The surface this binder covers is a mostly helical face of an Hpt domain protein from Geotalea uraniireducens, with a hydrophobic patch beside a stretch of polar and charged side chains. The binder is a nanobody, numbered sequentially along its chain rather than by an antibody scheme. All structures and binding effects here come from modeling, and none has been tested experimentally.

Target: MTDCCPSTILDQAALDNIRSLNNDAEPDVLGKVVCIYLRNSPQLLRSLSEAVAKCDAPVIEQAAHSLKSSSAMLGAMKLANLLTELEEVGHNHSDVNSCELVSAIEAEFIQVCKALKAELQAACSDVE

Starting nanobody: EVQLVESGGGLVQAGGSLRLSCVASGITISGDALAWYRQPPGNERDWVATIFDVLTLYADSVKGRFTVSRDNAKNTLYLQMNSLEPEDTATYYCWDFGNKIWGQGTLVTVSS

Co-folded model of the target and the binder:
């Protein structure tokens, strides 16, 4: 029997850790971090997808690493785990099913962005 | 192996300055959210500063005196510490949020 939240999109403990950095000068640290992620991560995902199509192993490794790291910080653990697999493909110059991994990553990324947008107030106006 | 290695610590007089470095090996820190923490003798680790993309954040106790930065080409995180006070005495650690790894620490001692 699975527990009540086995596939939570965002780990709330990770988000709470970022909220704990709030201070007088910056009362909404999470909002700023989410805004940067939503602005930068689509470009990283595009770079990753293009690198997979070109079999550019160094770029696969670097782009997967960057997106994995910021996703893990925000508690997007399923996305981070998929990106770990693709980072390893780039690192090892492996010929595994990279297109299937990219498709799974893209699907999970959409869900992560939806969940992160629910954490925003009006901190970022150019989020899509 | 994967590691973060801090350096630049030492003994300094109050009012002095130090620059700490945290060099990553076995991983790239480009694009990562990174932080400095410090552990005063006999105390818990306290957050000092965070850098993520263009965002820099500081604990109230160090704001205006410390500056966090990074050099992605050198795979290195920096902490510039100015106007040091005896209360800044601690072992300083770097932390990578995404990879969830700590460095081994560098000791800073500020004497009055």
């Amino acid at each position: 029997m699975t527990d009540c939240c086995p596939s939570t999109i965002l780990d709330q403990a990770a988000l709470d850790n970022i909220r704990s950095l709030n201070n007088d000068a910056e009362p909404d640290v999470l909002g700023k971090v989410v805004c940067i992620y939503l602005r930068n991560s689509p470009q990283l995902l595009r770079s990753l997808s293009e690198a997979v199509a070109k079999c550019d192993a160094p770029v696969i490794e670097q782009a997967a690493h960057s997106l994995k790291s910021s996703s893990a910080m925000l508690g997007a653990m399923k996305l981070a785990n998929l990106l770990t697999e693709l980072e390893e493909v780039g690192h090892n110059h492996s010929d595994v099913n990279s297109c299937e991994l990219v498709s799974a990553i893209e699907a999970e990324f959409i869900q992560v962005c939806k969940a992160l947008k629910a954490e925003l107030q009006a901190a970022c106006s150019d989020v899509e | 192996e994967v590691q973060l290695v801090e350096s630049g610590g030492g003994l300094v007089q109050a009012g002095g300055s130090l620059r700490l470095s945290c060099v990553a090996s076995g991983i790239t820190i480009s694009g990562d959210a990174l932080a400095w923490y410090r552990q005063p003798p006999g105390n818990e680790r306290d957050w000092v500063a965070t850098i993520f993309d263009v965002l820099t954040l500081y604990a109230d106790s160090v704001k205006g005196r410390f500056t966090v930065s990074r050099d992605n080409a050198k795979n290195t995180l920096y902490l510039q510490m100015n106007s040091l006070e005896p209360e800044d005495t601690a072992t300083y650690y770097c932390w990578d949020f995404g990879n969830k790894i700590w460095g081994q620490g560098t000791l800073v001692t500020v004497s009055s």

Each variant is built from, and compared with, the reference: the best design so far, initially the starting nanobody.

With D53G in CDR2, predicted binding is greatly reduced. The binder's Asp53 rests against target Ile36, whereas glycine makes no lasting contact. That loss seems small for such an effect, so added loop flexibility may contribute.

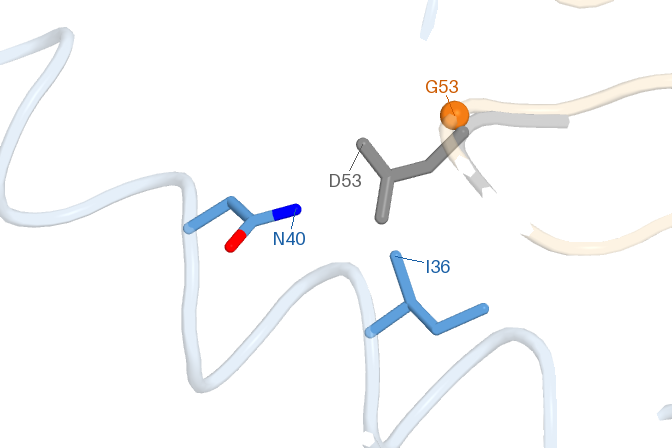
D53G near target Ile36 and Asn40, with the old side chain gray, the new orange and target residues blue. The close-ups each come from a single predicted structure, whose polar contacts are dashed; the discussion ignores those that don't recur across predictions.

D32H/L55Y sharply reduces predicted binding. In the reference, Asp32 of CDR1 hydrogen-bonds to target His65, and Leu55 of CDR2 lies against target Lys32, Val33 and Ile36. The variant cannot be placed reliably on the target, and either larger side chain could be responsible.

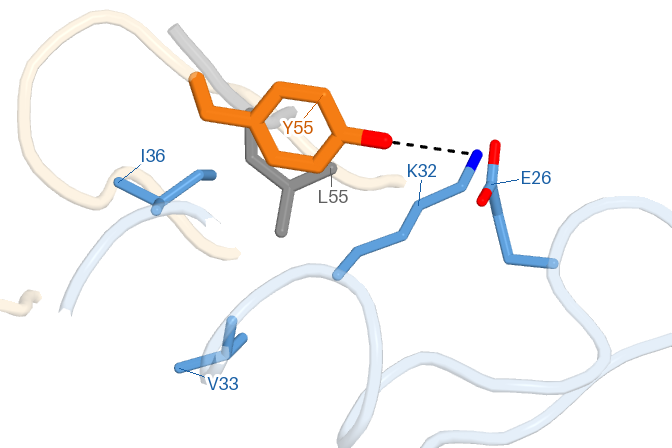
L55Y with target Glu26, Lys32, Val33 and Ile36.

For N99D in CDR3, predicted binding is improved. The asparagine's hydrogen bond to target Lys68 becomes a salt bridge, which plausibly outweighs repulsion from target Glu87 nearby. The binder's Thr28 and Asp96 also gain hydrogen bonds to target Gln62 and Ser69, respectively, while its Tyr58 loses one to target Asn23. This variant becomes the reference.

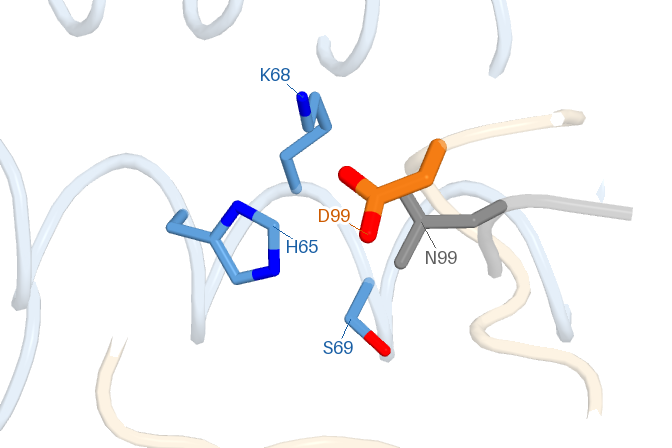
N99D with target His65, Lys68 and Ser69.

F97L/G98L, also in CDR3, leaves predicted binding much reduced. Before the change, the binder's Phe97 touches target Met73 and its Gly98 backbone hydrogen-bonds to target Lys68. Afterward there is no dependable binding geometry from which to read new contacts.

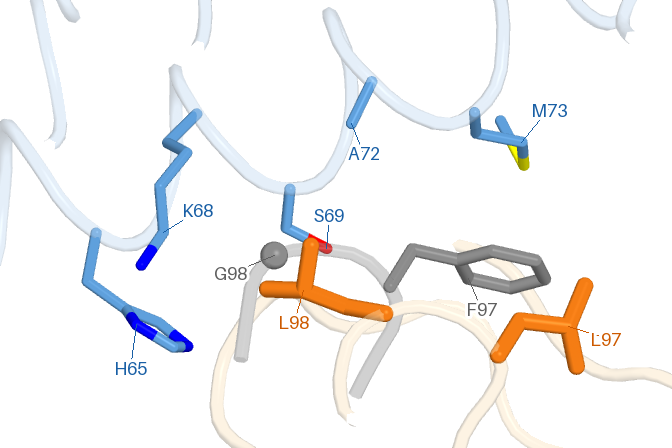
F97L/G98L with target His65, Lys68, Ser69, Ala72 and Met73.

Under T28L/G98N, predicted binding is strongly reduced. Leu28 in CDR1 bonds through its backbone to target His65 instead of Gln62, and the binder's Asn98 bonds to target Ser69 instead of Lys68. The nanobody shifts and loses other contacts, suggesting that one or both larger residues fit poorly.

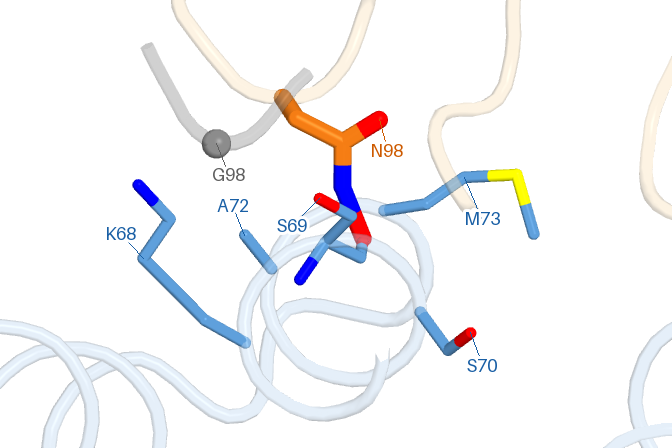
G98N with target Lys68, Ser69, Ser70, Ala72 and Met73.

Predicted binding is reduced by D53Y/D96Y. The binder's Tyr53 keeps the contact with target Ile36 and reaches Asn40. In CDR3, Tyr96 trades a hydrogen bond to target Ser69 for bonding to His65, while the binder's Asp32 loses its own bond to that histidine. The new contacts apparently fail to repay the disruption.

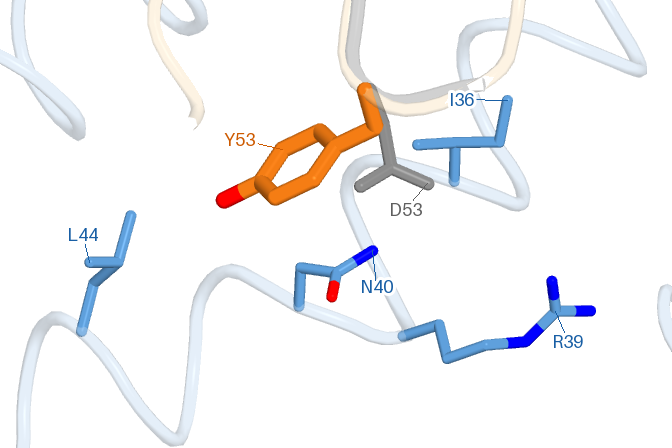
D53Y with target Ile36, Arg39, Asn40 and Leu44.

I27Y/F97N brings a large reduction in predicted binding. Ile27 of CDR1 sits against target Glu61, Gln62 and His65 in the reference, and the binder's Phe97 against target Met73. Asparagine is a poor chemical match for methionine, but the variant's placement is too uncertain to confirm a cause.

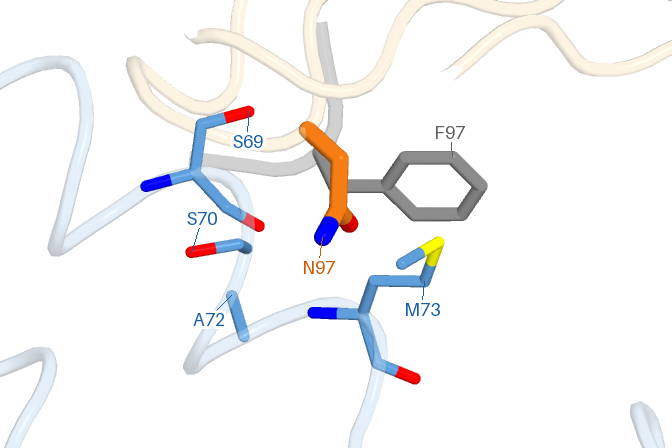
F97N, laid onto the reference pose, with target Ser69, Ser70, Ala72 and Met73.

With G31A/A33K in CDR1, predicted binding is markedly reduced. Binder position 31 still only grazes target Ser66. The lysine hydrogen-bonds to target Ser70, but alanine's backbone bond to target Ser69 disappears, along with several contacts elsewhere. A long, charged side chain may be hard to accommodate beside target Met73.

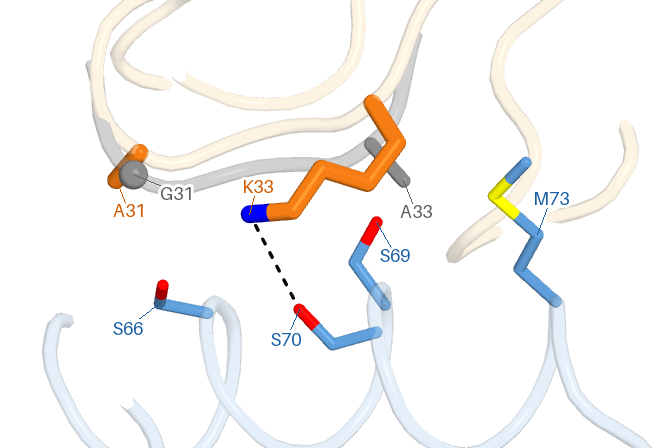
G31A/A33K with target Ser66, Ser69, Ser70 and Met73.

F52M/F97W greatly reduces predicted binding. Phe52 of CDR2 spans target Val33, Ile36, Tyr37, Ser70 and Met73, whereas methionine retains only Val33 and Tyr37. The binder's Trp97 meets target Met73 as phenylalanine did. Poorer coverage of the hydrophobic patch is a likely cause, though tryptophan's bulk may also matter.

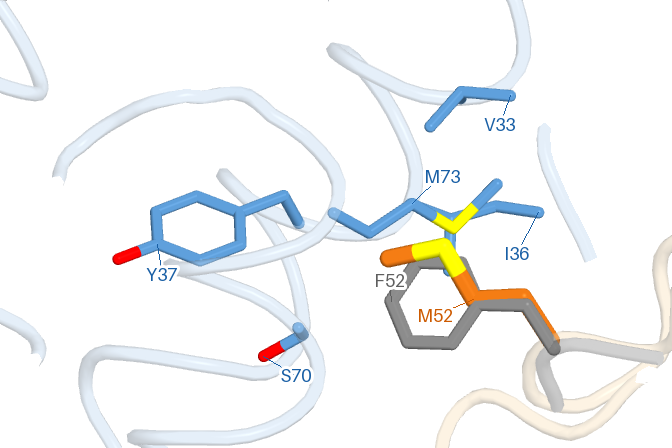
F52M with target Val33, Ile36, Tyr37, Ser70 and Met73.

For T28D/F52V, predicted binding is heavily reduced. The binder's Val52 reaches only target Met73, and its Asp28 touches target Gln62 without the former backbone hydrogen bond. Valine seems too short to fill the ring's place, although the substitutions are not tested separately.

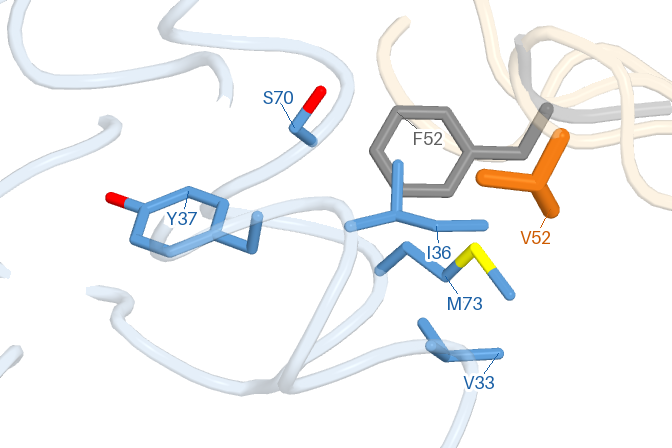
F52V with target Val33, Ile36, Tyr37, Ser70 and Met73.

With F52Y/G98A, predicted binding is improved. The binder's Tyr52 preserves the ring's contacts except with target Tyr37. Its Ala98 keeps the backbone bond to target Lys68 and nestles against His65, Lys68 and Ser69, suggesting that a methyl group fills spare room. Although the binder's Asp99 loses its salt bridge, both substitutions enter the reference.

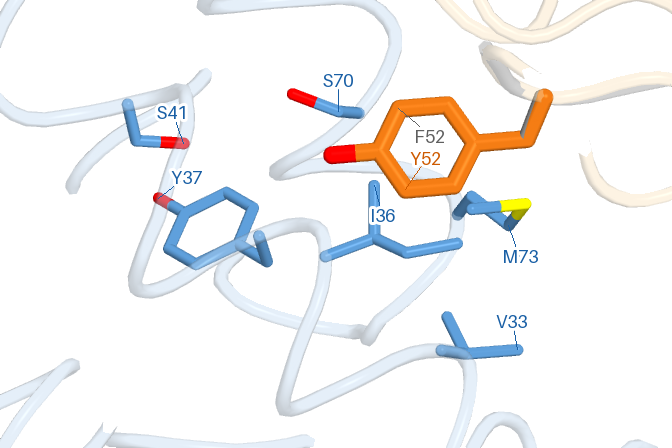
F52Y with target Val33, Ile36, Tyr37, Ser41, Ser70 and Met73.

G31T/D96Y reduces predicted binding. The binder's Thr31 finds no stable partner, and its Tyr96 leans on target His65 without aspartate's hydrogen bond to target Ser69. As in the earlier Tyr96 variant, the binder's Asp32 loses its bond to that histidine, hinting that the ring disturbs this polar network.

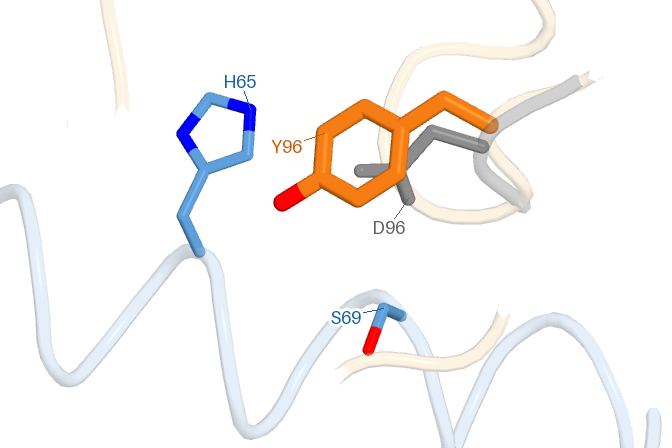
D96Y with target His65 and Ser69.

Predicted binding is steeply reduced with D32N/A98P. The binder's Asn32 keeps a hydrogen bond to target Ser66 but loses the one to His65. Its Pro98 touches target Lys68 and Ala72 but loses the backbone bond to Lys68, consistent with proline's lack of an amide hydrogen. Either loss could matter.

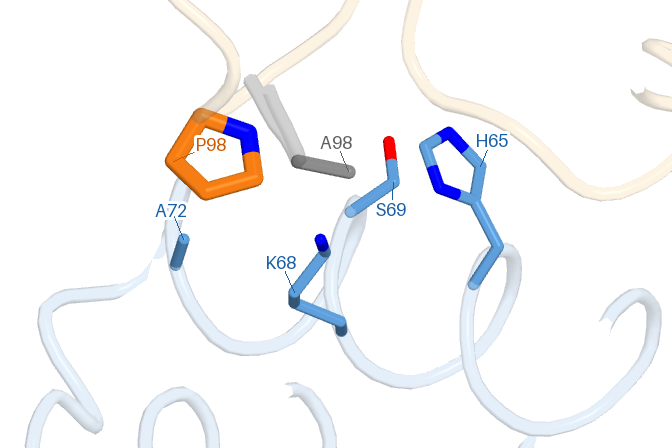
A98P with target His65, Lys68, Ser69 and Ala72.

T28S/G31N in CDR1 improves predicted binding. The binder's Ser28 keeps only the backbone bond to target Gln62, and its Asn31 just brushes target Leu44 and Ser66. These contacts hardly explain the gain, which may be indirect: the binder's Val2 now touches target His65, and its Asp96 hydrogen-bonds to that residue. The pair is carried forward.

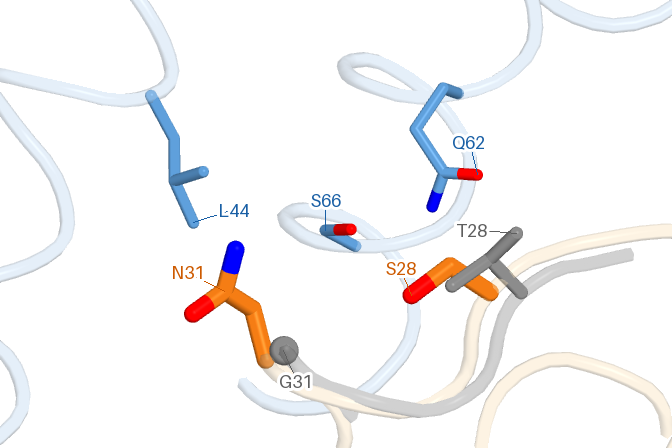
T28S/G31N with target Leu44, Gln62 and Ser66.

After the reversion Y52F, predicted binding is essentially unchanged. Phenylalanine covers the same patch and regains target Tyr37. The hydroxyl thus appears dispensable, which suggests that G98A supplied the earlier gain, though that comparison had a different background. The reference keeps Tyr52.

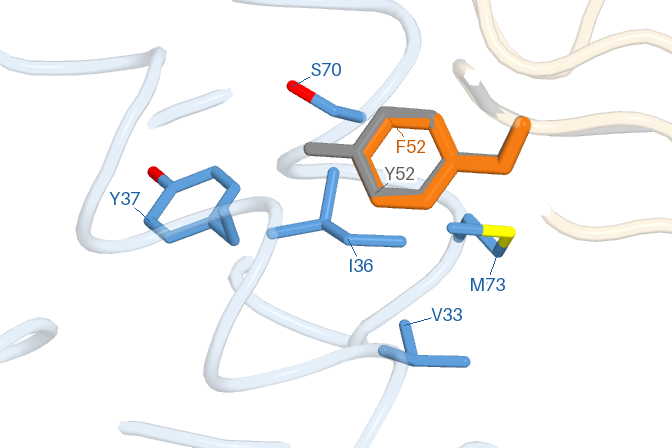
Y52F with target Val33, Ile36, Tyr37, Ser70 and Met73.

For S28E/D96H, predicted binding is greatly reduced. The binder's Glu28 scarcely meets target Gln62, losing the backbone bond. Its His96 touches target His65 but lacks aspartate's hydrogen bonds to His65 and Ser69. Both larger residues give up polar anchors, which probably explains the drop.

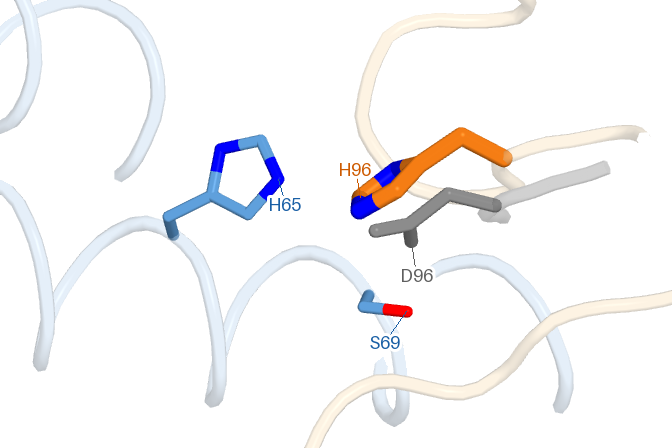
D96H with target His65 and Ser69.

D96G/F97V substantially reduces predicted binding. Glycine removes the binder's side-chain bonds from position 96 to target His65 and Ser69, while valine still reaches target Met73 with a smaller surface. Lost hydrogen bonding and looser packing may both contribute.

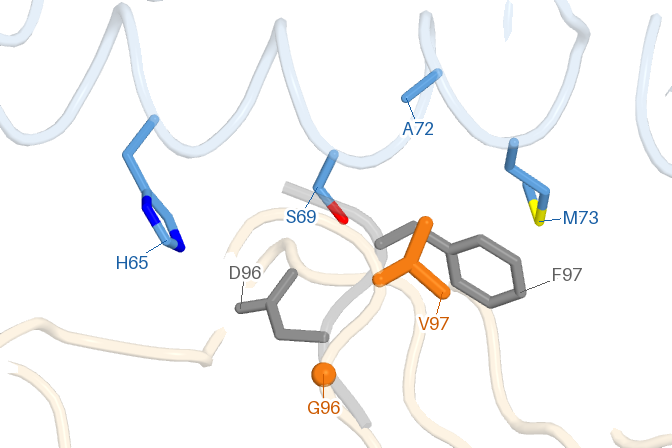
D96G/F97V with target His65, Ser69, Ala72 and Met73.

With F97L alone, predicted binding is sharply reduced. Leucine still touches target Met73, so the contacts do not explain the result. Phenylalanine's flat ring may fit the methionine better or support CDR3, and its loss could account for much of the decline in earlier variants that replaced it.

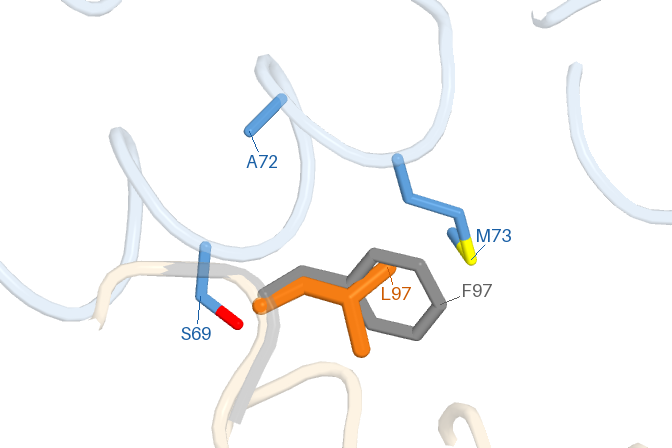
F97L with target Ser69, Ala72 and Met73.

The best design overall carries T28S/G31N/F52Y/G98A/N99D. Its interface is modeled with confidence, and predicted binding is greatly improved over the start.

Final nanobody: EVQLVESGGGLVQAGGSLRLSCVASGISISNDALAWYRQPPGNERDWVATIYDVLTLYADSVKGRFTVSRDNAKNTLYLQMNSLEPEDTATYYCWDFADKIWGQGTLVTVSS

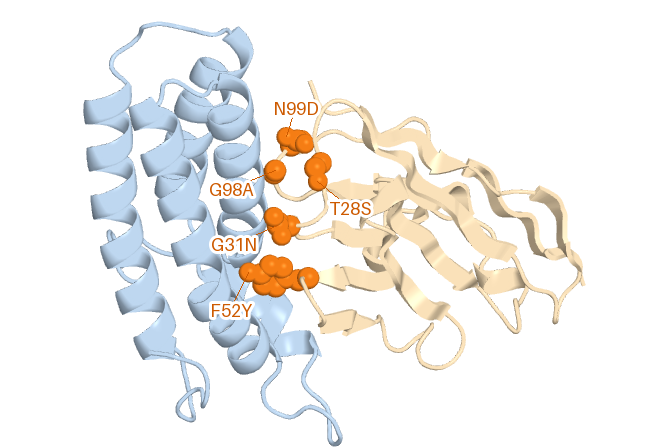
The final complex, with the target pale blue, the binder pale orange and side chains that differ from the start as orange spheres.

On the target's hydrophobic patch, the predictions favor phenylalanine or tyrosine at binder position 52, across target Val33, Ile36 and Met73, and phenylalanine at 97 against Met73. The binder's Ala33, Leu55 and Asp53 line this patch, the last also forming a salt bridge with target Arg39 in the final model.

On the polar stretch, they favor aspartates at binder positions 32 and 96 to hydrogen-bond with target His65, a small residue at 28 with its backbone bonded to target Gln62, and alanine at 98 against target Lys68. Aspartate is favored over asparagine at binder position 99, although its salt bridge is absent from the final model.

The predictions argue against glycine at binder position 53 and leucine at 97. Less certainly, since the evidence comes from paired substitutions, they disfavor nonaromatic residues at 52, rings at 96, proline at 98, and bulkier side chains at 28, 33 and 98.